# Tuning a minibinder against caffeoyl-CoA O-methyltransferase

The target is a bacterial caffeoyl-CoA O-methyltransferase. The site is a surface where strands, helices and loops meet, mixing charged side chains with accessible backbone groups.

Target sequence: MSRRTLNLDDTLYQYVLDHSLHEHPEQAALRKVTAQHERARMQISPEQGQLMALLIKLLGVSRAIEVGVFTGYSALSVALALPPTGYLLACDISEEFTSIGKPYWQRAGVAHKIDLQLAPAVDTLQARIAAGEASSYDFAFIDADKISYDHYYEQCLTLLRPGGLIMIDNVLWGGAVARPADDLDADTRALQALNRKLHRDDRIDLTLLPLSDGITLARKR

Starting minibinder, 94 residues: GYEELKEAADEFVAIAKEEVKETGDEKLLELLDEAIAIRAAIAADPDPSEEEMDALQEELFKVQRKFGRRFGIAAPRAPNKPTKEIKEVLDALD

Predicted structure:
């Protein structure tokens, strides 16, 4: 028997979805609308959204950060899992894409939890640090431009309370991170550097999950 | 519609009253007072234009988000225990 994760072909993947997925009607509707978009691949999978919701409930998250919103499926997944007075700081630069999700957030009854900030995420996060909110967030999800992941990581780590969790998406980059650095693009090199940094970072408890395009979980000590 | 906005305001004020009572936080009390004023404004305009309804909805969202942003700071939480819960998730993936 292999001690590695099974290869996930379409049949096995469908079995996983058929035996695990529970989606809110507005999540399913938003995912369907987003699937028609030219950039549909940017949307997280429904099982990843469900994992985020489970982690939020297990951790008792009341204050969350999301860097990278796109059409808002992950924001919807998070907001549905948050308590009634929960708060999601959602950072993106695109009004066009994020506007797609807003009606779905509203119909799901969670739009009031989502504080969408349309500005460079580095600036938004810095403003929250300057506002004295360091060590006050429970959860952060990073899924944006890869070049800036190190900046987002450091700012989110500062904003998290001890015991808070950072989830980082796309850390395997289709497998590109496992290749020699000499012929790699800037995104791949940034992810390689971040992965090496996190492995040696004494401020966190770390795991890298071989799910989807690779998911890092980092718990602030 | 209007009835959904009115219901959202009523529900939020009820929740916010409980949270202010439990925390005793002065800033949350100020935000509760703002929410009560918005609820009154909604009640005073039972047949709003679409523009008026959108404005009332946006005012309510602003207070709700400020409340949520403040509440997590004002309500001390027990340290979560992510090792057990996270380990259970990770074990399920093996």

All structures and outcomes here are computed rather than measured, with binding predicted from how a model scores the interface.

The starting binder docks mainly through helix 3. Its F61 lies against target A111 and H112, Q64 against target H112, F67 against target T85, and I73 against target R63. Two arginines on this helix, R65 and R69, supply polar contacts, and R77 in the following loop pairs with target D138. Each round changes the best binder so far, called the parent, and is judged against it.

## Round 1

F61Y + E85Y ranks far lower than the parent. Binder F61 rests against target A111 and H112, while E85, in helix 4, has no stable contact. The variant cannot be placed reliably on the target. Tyrosine adds a hydroxyl that may be costly to bury at position 61, although the two changes cannot be separated. The starting design remains the parent.

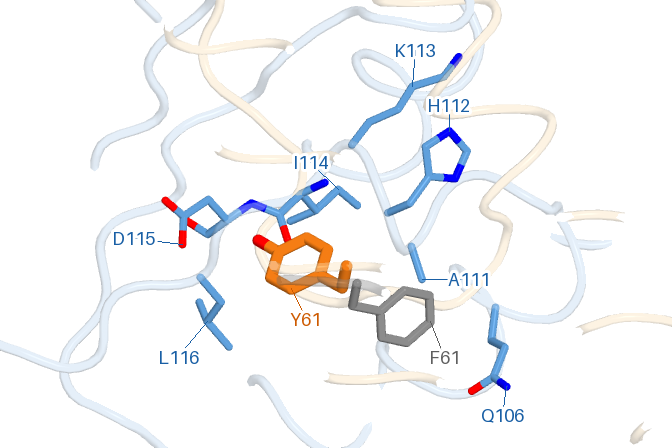
F61Y overlaid on the parent's pose, with the old side chain gray, the new one orange and target residues, including A111 and H112, blue. Only one of the repeated predictions is pictured each time, with dashes for its possible hydrogen bonds; the text goes by what most predictions agree on, which may be fewer bonds.

## Round 2

R69Q + R77Q + L90Y is a much poorer predicted binder and is discarded. In the parent, R69 lies against target Y87 and R128, forms a salt bridge with target E133, and hydrogen-bonds through its backbone to target R63. Binder R77 pairs with target D138, while L90 has no lasting contact. Neutral glutamines can form neither salt bridge, which may explain why no dependable complex emerges.

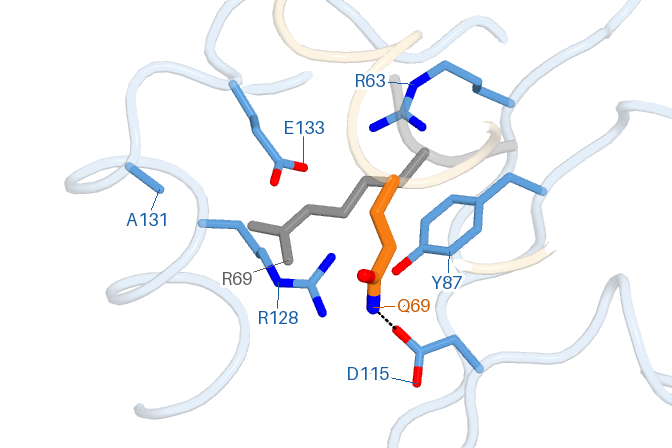
R69Q among target R63, Y87, R128 and E133.

## Round 3

P82I + E85A ranks about level with the parent. Neither the binder's loop position 82 nor its helix 4 position 85 engages the target steadily, before or after. The only addition is that binder R69 now sits near the like charge of target R63. Both positions appear tolerant of these changes, but the parent is kept.

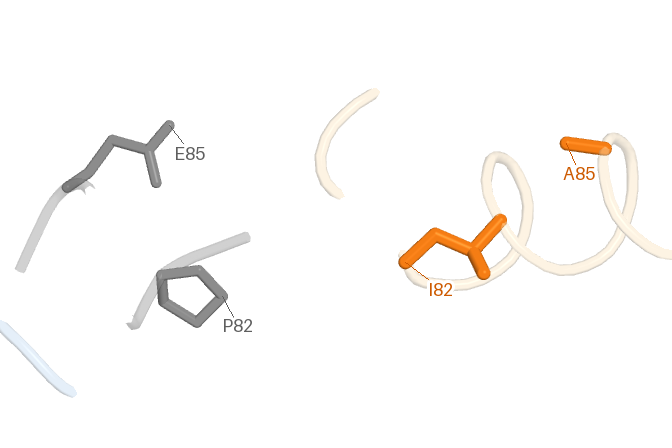
P82I + E85A, with the old binder overlaid on the new pose and no target residue near enough to draw.

## Round 4

I15L + V89A is comparable to the parent by the score. In binder helix 1, I15 only grazes target P84 and T85, whereas leucine settles against both. Binder position 89 loses a marginal contact with target L58, and binder F61 gains one with target Q106. The extra packing brings no clear predicted benefit, so neither change is carried forward.

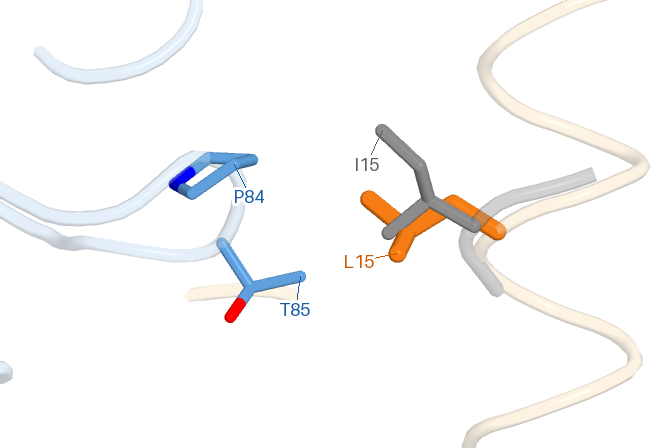
I15L beside target P84 and T85.

## Round 5

R69K + E85L is far inferior by the score and is dropped. The variant has no trustworthy docked position. Lysine keeps the charge that binder R69 offers target E133, but lacks the flat guanidinium group, which can stack and donate several hydrogen bonds. Since binder E85 has no steady partner and tolerates alanine, the likelier inference is that position 69 needs arginine's shape as well as its charge.

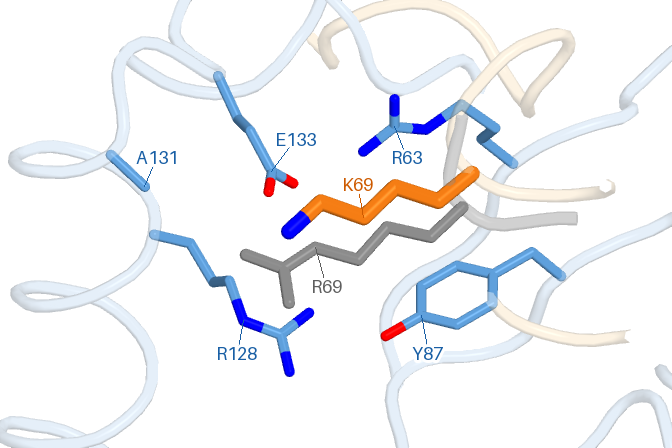
R69K overlaid on the parent's pose, near target Y87, R128 and E133.

## Round 6

With R69H + I73K + P82A, the design ranks far lower, and the parent stands. No reliable complex is predicted. Histidine is shorter than arginine and mostly neutral, so it probably cannot maintain the bridge to target E133. Lysine also puts a positive charge where binder I73 meets target R63, inviting repulsion. Binder P82 has no regular contact to lose.

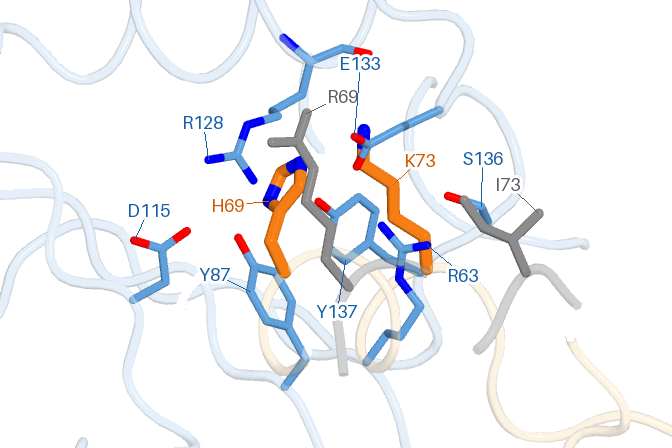
R69H + I73K overlaid on the parent's pose, with target R63, Y87, E133 and S136.

## Round 7

E19L + Q64L + R69I gives a much poorer predicted binder and is rejected. In the parent, E19 brushes target T85, Q64 rests on target H112, and R69 pairs with target E133. All three become hydrophobic, and the binder's placement becomes uncertain. Removing polar groups from a largely polar interface is a plausible cause, and the loss of binder R69 is again a suspect.

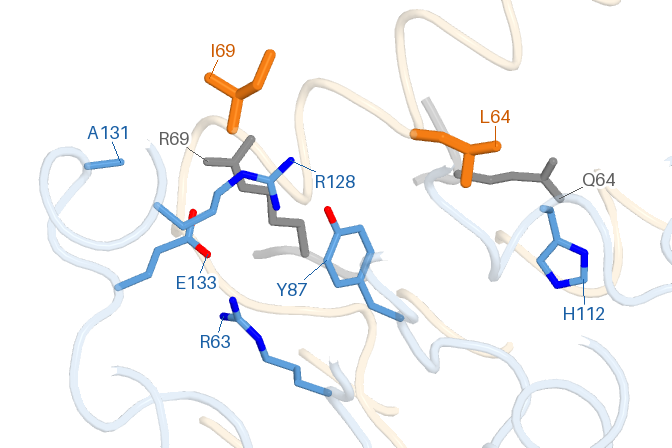
Q64L + R69I overlaid on the parent's pose, near target Y87, H112, R128 and E133.

## Round 8

I15Q + I36N ranks higher than the parent. Binder Q15 fits against target P84 and T85, which isoleucine only skims. Its helix 1 neighbours join in: F12 and E19 both meet target T85, and E19 hydrogen-bonds to it. Position 36, in binder helix 2, still has no steady contact.

Leucine reaches the same loop in round 4 without a gain, so glutamine's polar tip or the wider engagement of helix 1 may be what counts. A contribution from I36N cannot be excluded. Both changes enter the new parent.

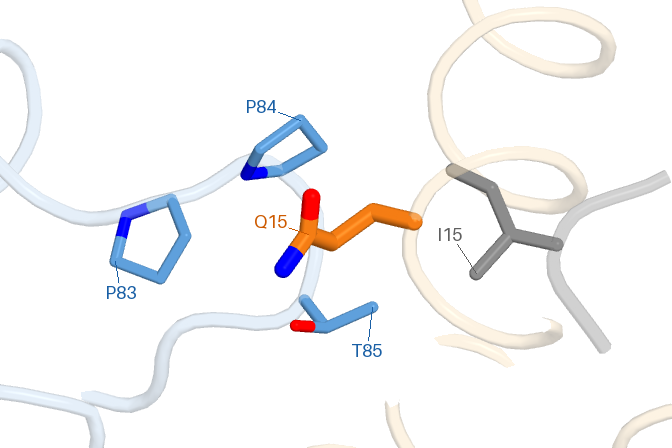
I15Q beside target P83, P84 and T85, with the old binder overlaid on the new pose.

## Round 9

F12N + G72Q is far inferior to the new parent by the score and is set aside. No convincing docking remains. Asparagine removes the ring that binder F12 lays against target T85, while glutamine adds bulk where binder G72 just reaches target R63 and S136. Either lost packing or crowding could be responsible.

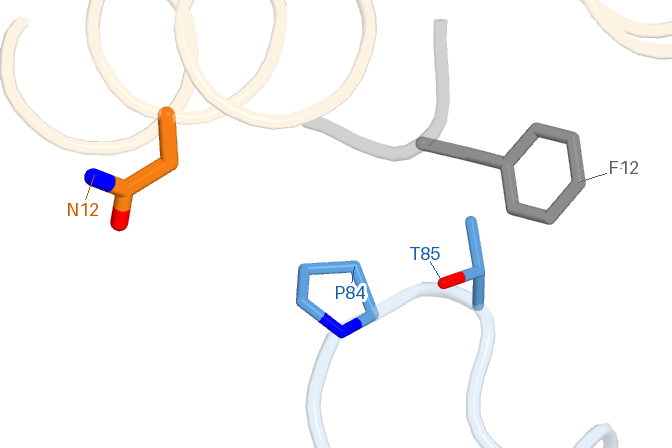
F12N overlaid on the parent's pose, next to target P84 and T85.

## Round 10

R65L + I73Q is a poorer predicted binder and is not kept. In this parent, R65 hydrogen-bonds to the backbone of target A111, H112 and I114, forms a salt bridge with target D115, and lies against target Y87 and D115. Leucine preserves the packing but none of the polar bonds. Binder position 73 contacts target E133 as either isoleucine or glutamine, so the missing arginine bonds are the likelier cause.

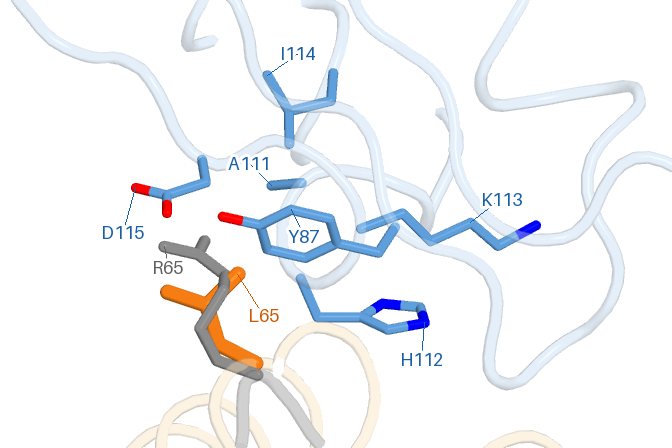
R65L with target Y87 and the segment from A111 to D115.

## Round 11

R65E + R77Y ranks far lower, leaving the parent in place. The variant finds no dependable orientation. Glutamate sets a negative charge beside target D115 and cannot donate hydrogen bonds to the target backbone. Tyrosine replaces binder R77, which here bonds to target S62 and D138. The charge reversal offers a ready explanation, though it is not tested alone.

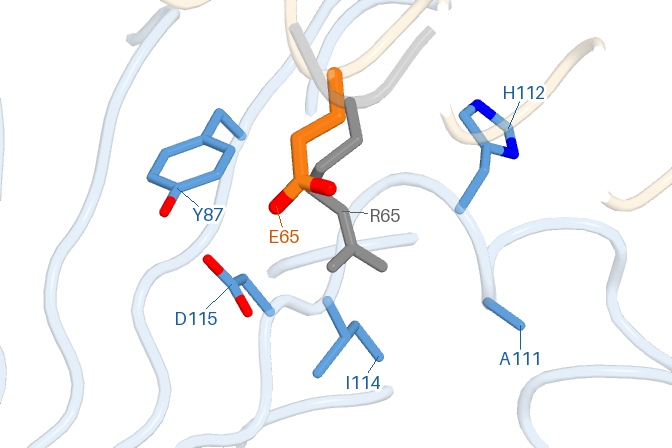
R65E overlaid on the parent's pose, facing target Y87, H112, I114 and D115.

## Round 12

By the score, F67Q + I73R is inferior, and the parent is retained. Binder Q67 hardly reaches target T85, against which phenylalanine sits. Helix 1 also loosens, losing the contact of F12 with target T85, that of Q15 with target P84, and the hydrogen bond from E19. Binder R73 lies near the like charge of target R63. A new contact between binder F61 and target Q106 apparently fails to offset the lost packing and possible repulsion.

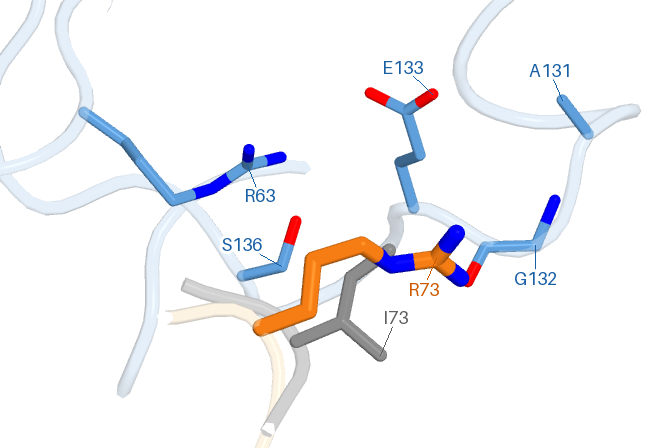
I73R near target R63, E133 and S136.

## Round 13

R69Y + R77D makes a much poorer predicted binder and goes no further. Its position on the target is unresolved. Tyrosine offers a flat surface but no charge for target E133, and aspartate puts an acid where binder R77 pairs with target D138. As in round 2, both salt bridges are forfeited together, so their shares in the decline are unknown.

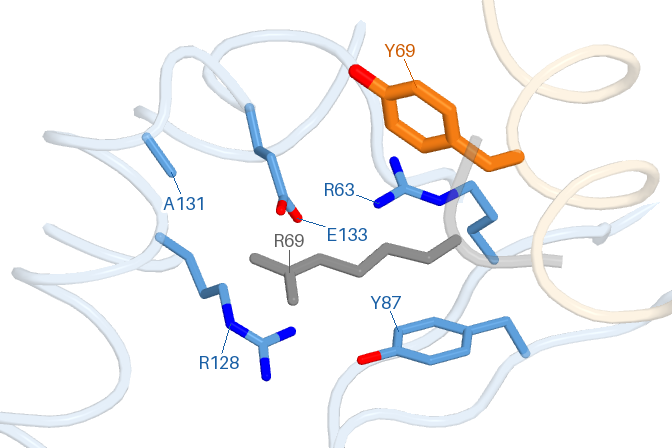
R69Y overlaid on the parent's pose, among target R63, Y87, R128 and E133.

## Round 14

F12I + R65M ranks far below the parent and is discarded. No complex is predicted with confidence. Methionine is long and flexible, but cannot reproduce the bonds from binder R65 to target D115 and the nearby backbone. Because the variant with leucine at position 65 still docks in round 10, removing the binder's F12 ring from target T85 may add to the damage here.

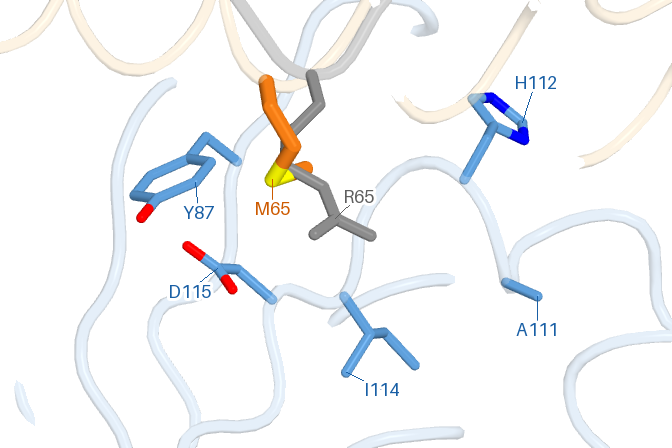
R65M beside target Y87, H112, I114 and D115.

## Round 15

A8N + F67Y is a better predicted binder. In binder helix 1, A8 has no stable contact, but asparagine reaches target H112 and hydrogen-bonds to it. Binder Y67 keeps an aromatic ring against target T85, a contact that fades with glutamine in round 12. Elsewhere, binder Q57 gains a hydrogen bond to target Q106, while binder R65 loses its contact with target Y87 and its bridge to target D115.

The new polar contact at position 8 is a plausible source of the gain, but neither change is isolated. Both pass into the parent.

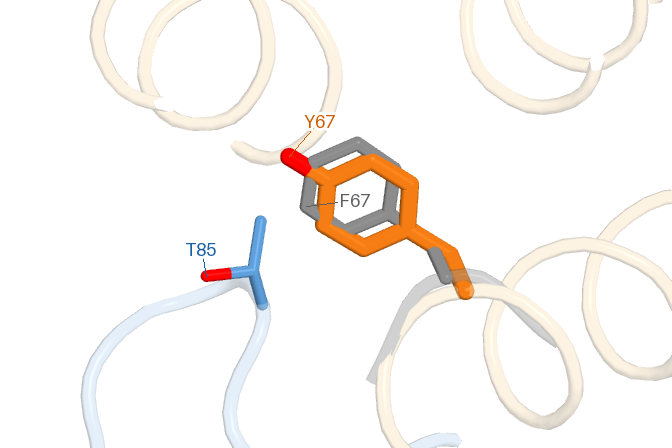
F67Y next to target T85.

## Round 16

F71G + I73V + R77Q is superior by the score. All three binder side chains shrink and give up contacts. F71 lies against target S62, whereas glycine only skirts target R63. I73 rests on target E133, whereas valine just brushes target R63 and S136. R77, by now only grazing target R161, becomes a glutamine with no steady partner.

Meanwhile, binder R65 recovers its contact with target Y87 and its bridge to target D115. Binder N8 gains a hydrogen bond to the backbone of target G109, although binder Q57 loses its bond to target Q106. Trimming this edge may let the central contacts seat better. All three changes are carried forward, and the tolerance of R77Q here adds to the suspicion that R69Q drives the decline in round 2.

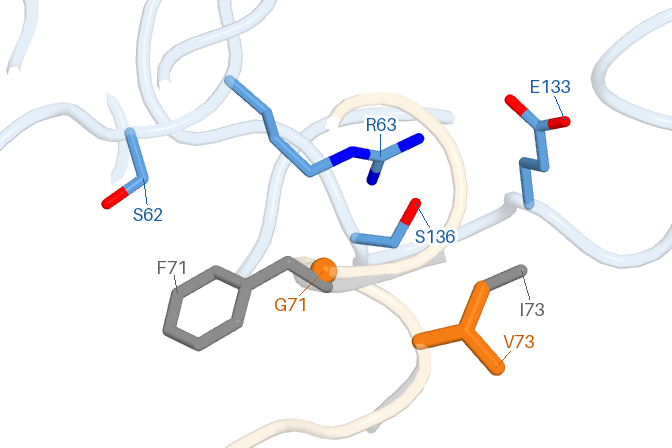
F71G + I73V with target S62, R63, E133 and S136.

## Round 17

A16Q + R65D ranks far lower and is not adopted. The binder can no longer be docked reliably. Aspartate is short and negative, so it probably repels target D115 while abandoning the backbone of target H112 and I114. Glutamine may also crowd the spot where binder A16 lightly meets target T85.

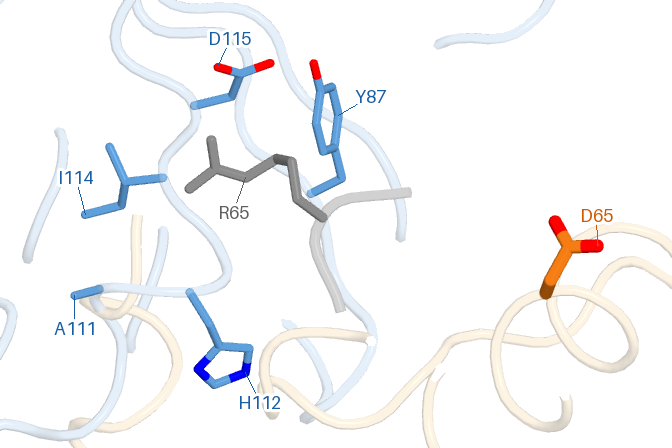
R65D overlaid on the parent's pose, near target Y87, H112, I114 and D115.

## Round 18

D33L + A40K + L93I is a much poorer predicted binder, so the parent stays. None of these positions, in binder helices 2 and 4, contacts the target steadily before or after, yet the pose shifts. Binder N8 loses its bond to target G109, while binder E11 and Q15 lose contact with target P84 and T85, respectively. In exchange, binder E7 hydrogen-bonds to target Q106 and binder N8 rests on target H112. Direct contacts do not explain the shift; an effect on the binder's own fold is possible.

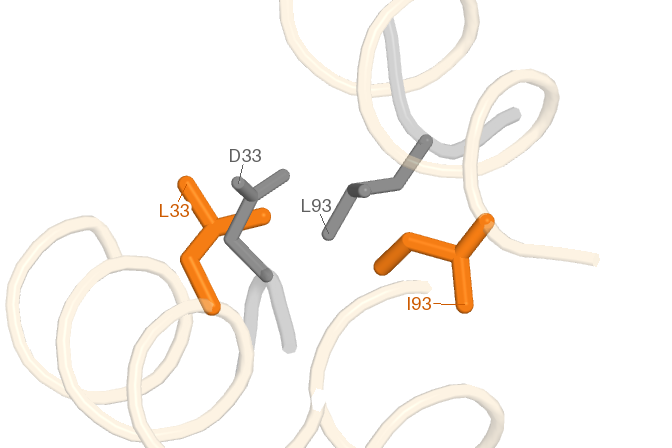
D33L + L93I, with no target residue close enough to appear.

## The resulting design

The best design comes from round 16 and ranks far higher than the start. It carries A8N + I15Q + I36N + F67Y + F71G + I73V + R77Q, and its interface is predicted with confidence.

Final sequence: GYEELKENADEFVAQAKEEVKETGDEKLLELLDEANAIRAAIAADPDPSEEEMDALQEELFKVQRKYGRRGGVAAPQAPNKPTKEIKEVLDALD

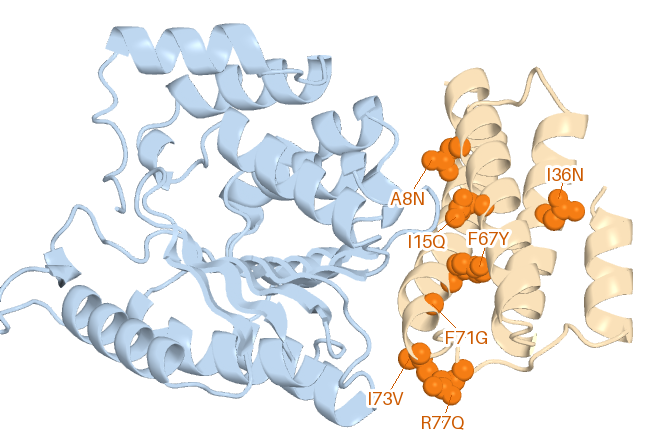
The whole final complex, with the target pale blue, the binder pale orange and side chains that differ from the start as orange spheres.

## What this target wants from a binder

The predictions favor two arginines on binder helix 3. R65 bonds to the backbone of target H112 and I114 and pairs with target D115. R69 lies against target Y87 and R128 and pairs with target E133. Every variant replacing either ranks lower, even with lysine at position 69, although each also carries other changes. Around them, binder F61 and Q64 cover target H112, and the backbone of binder G68 and R69 bonds to target R63.

They also favor helix 1 settling onto the target loop from P83 to T85. The binder's polar E11, Q15 and E19 and aromatic F12 meet this loop, joined by aromatic Y67 from helix 3. The small amide of binder N8 adds a hydrogen bond to target G109. At binder positions 71, 73 and 77, smaller, uncharged side chains are favored as a set.

The predictions argue against acidic or nonpolar residues at binder position 65, replacement of R69, positive charge at 73, and loss of the rings at 12 or 67. Tyrosine at 61 is also suspect. Even positions that do not touch the target need care, since changing them can shift the modelled interface.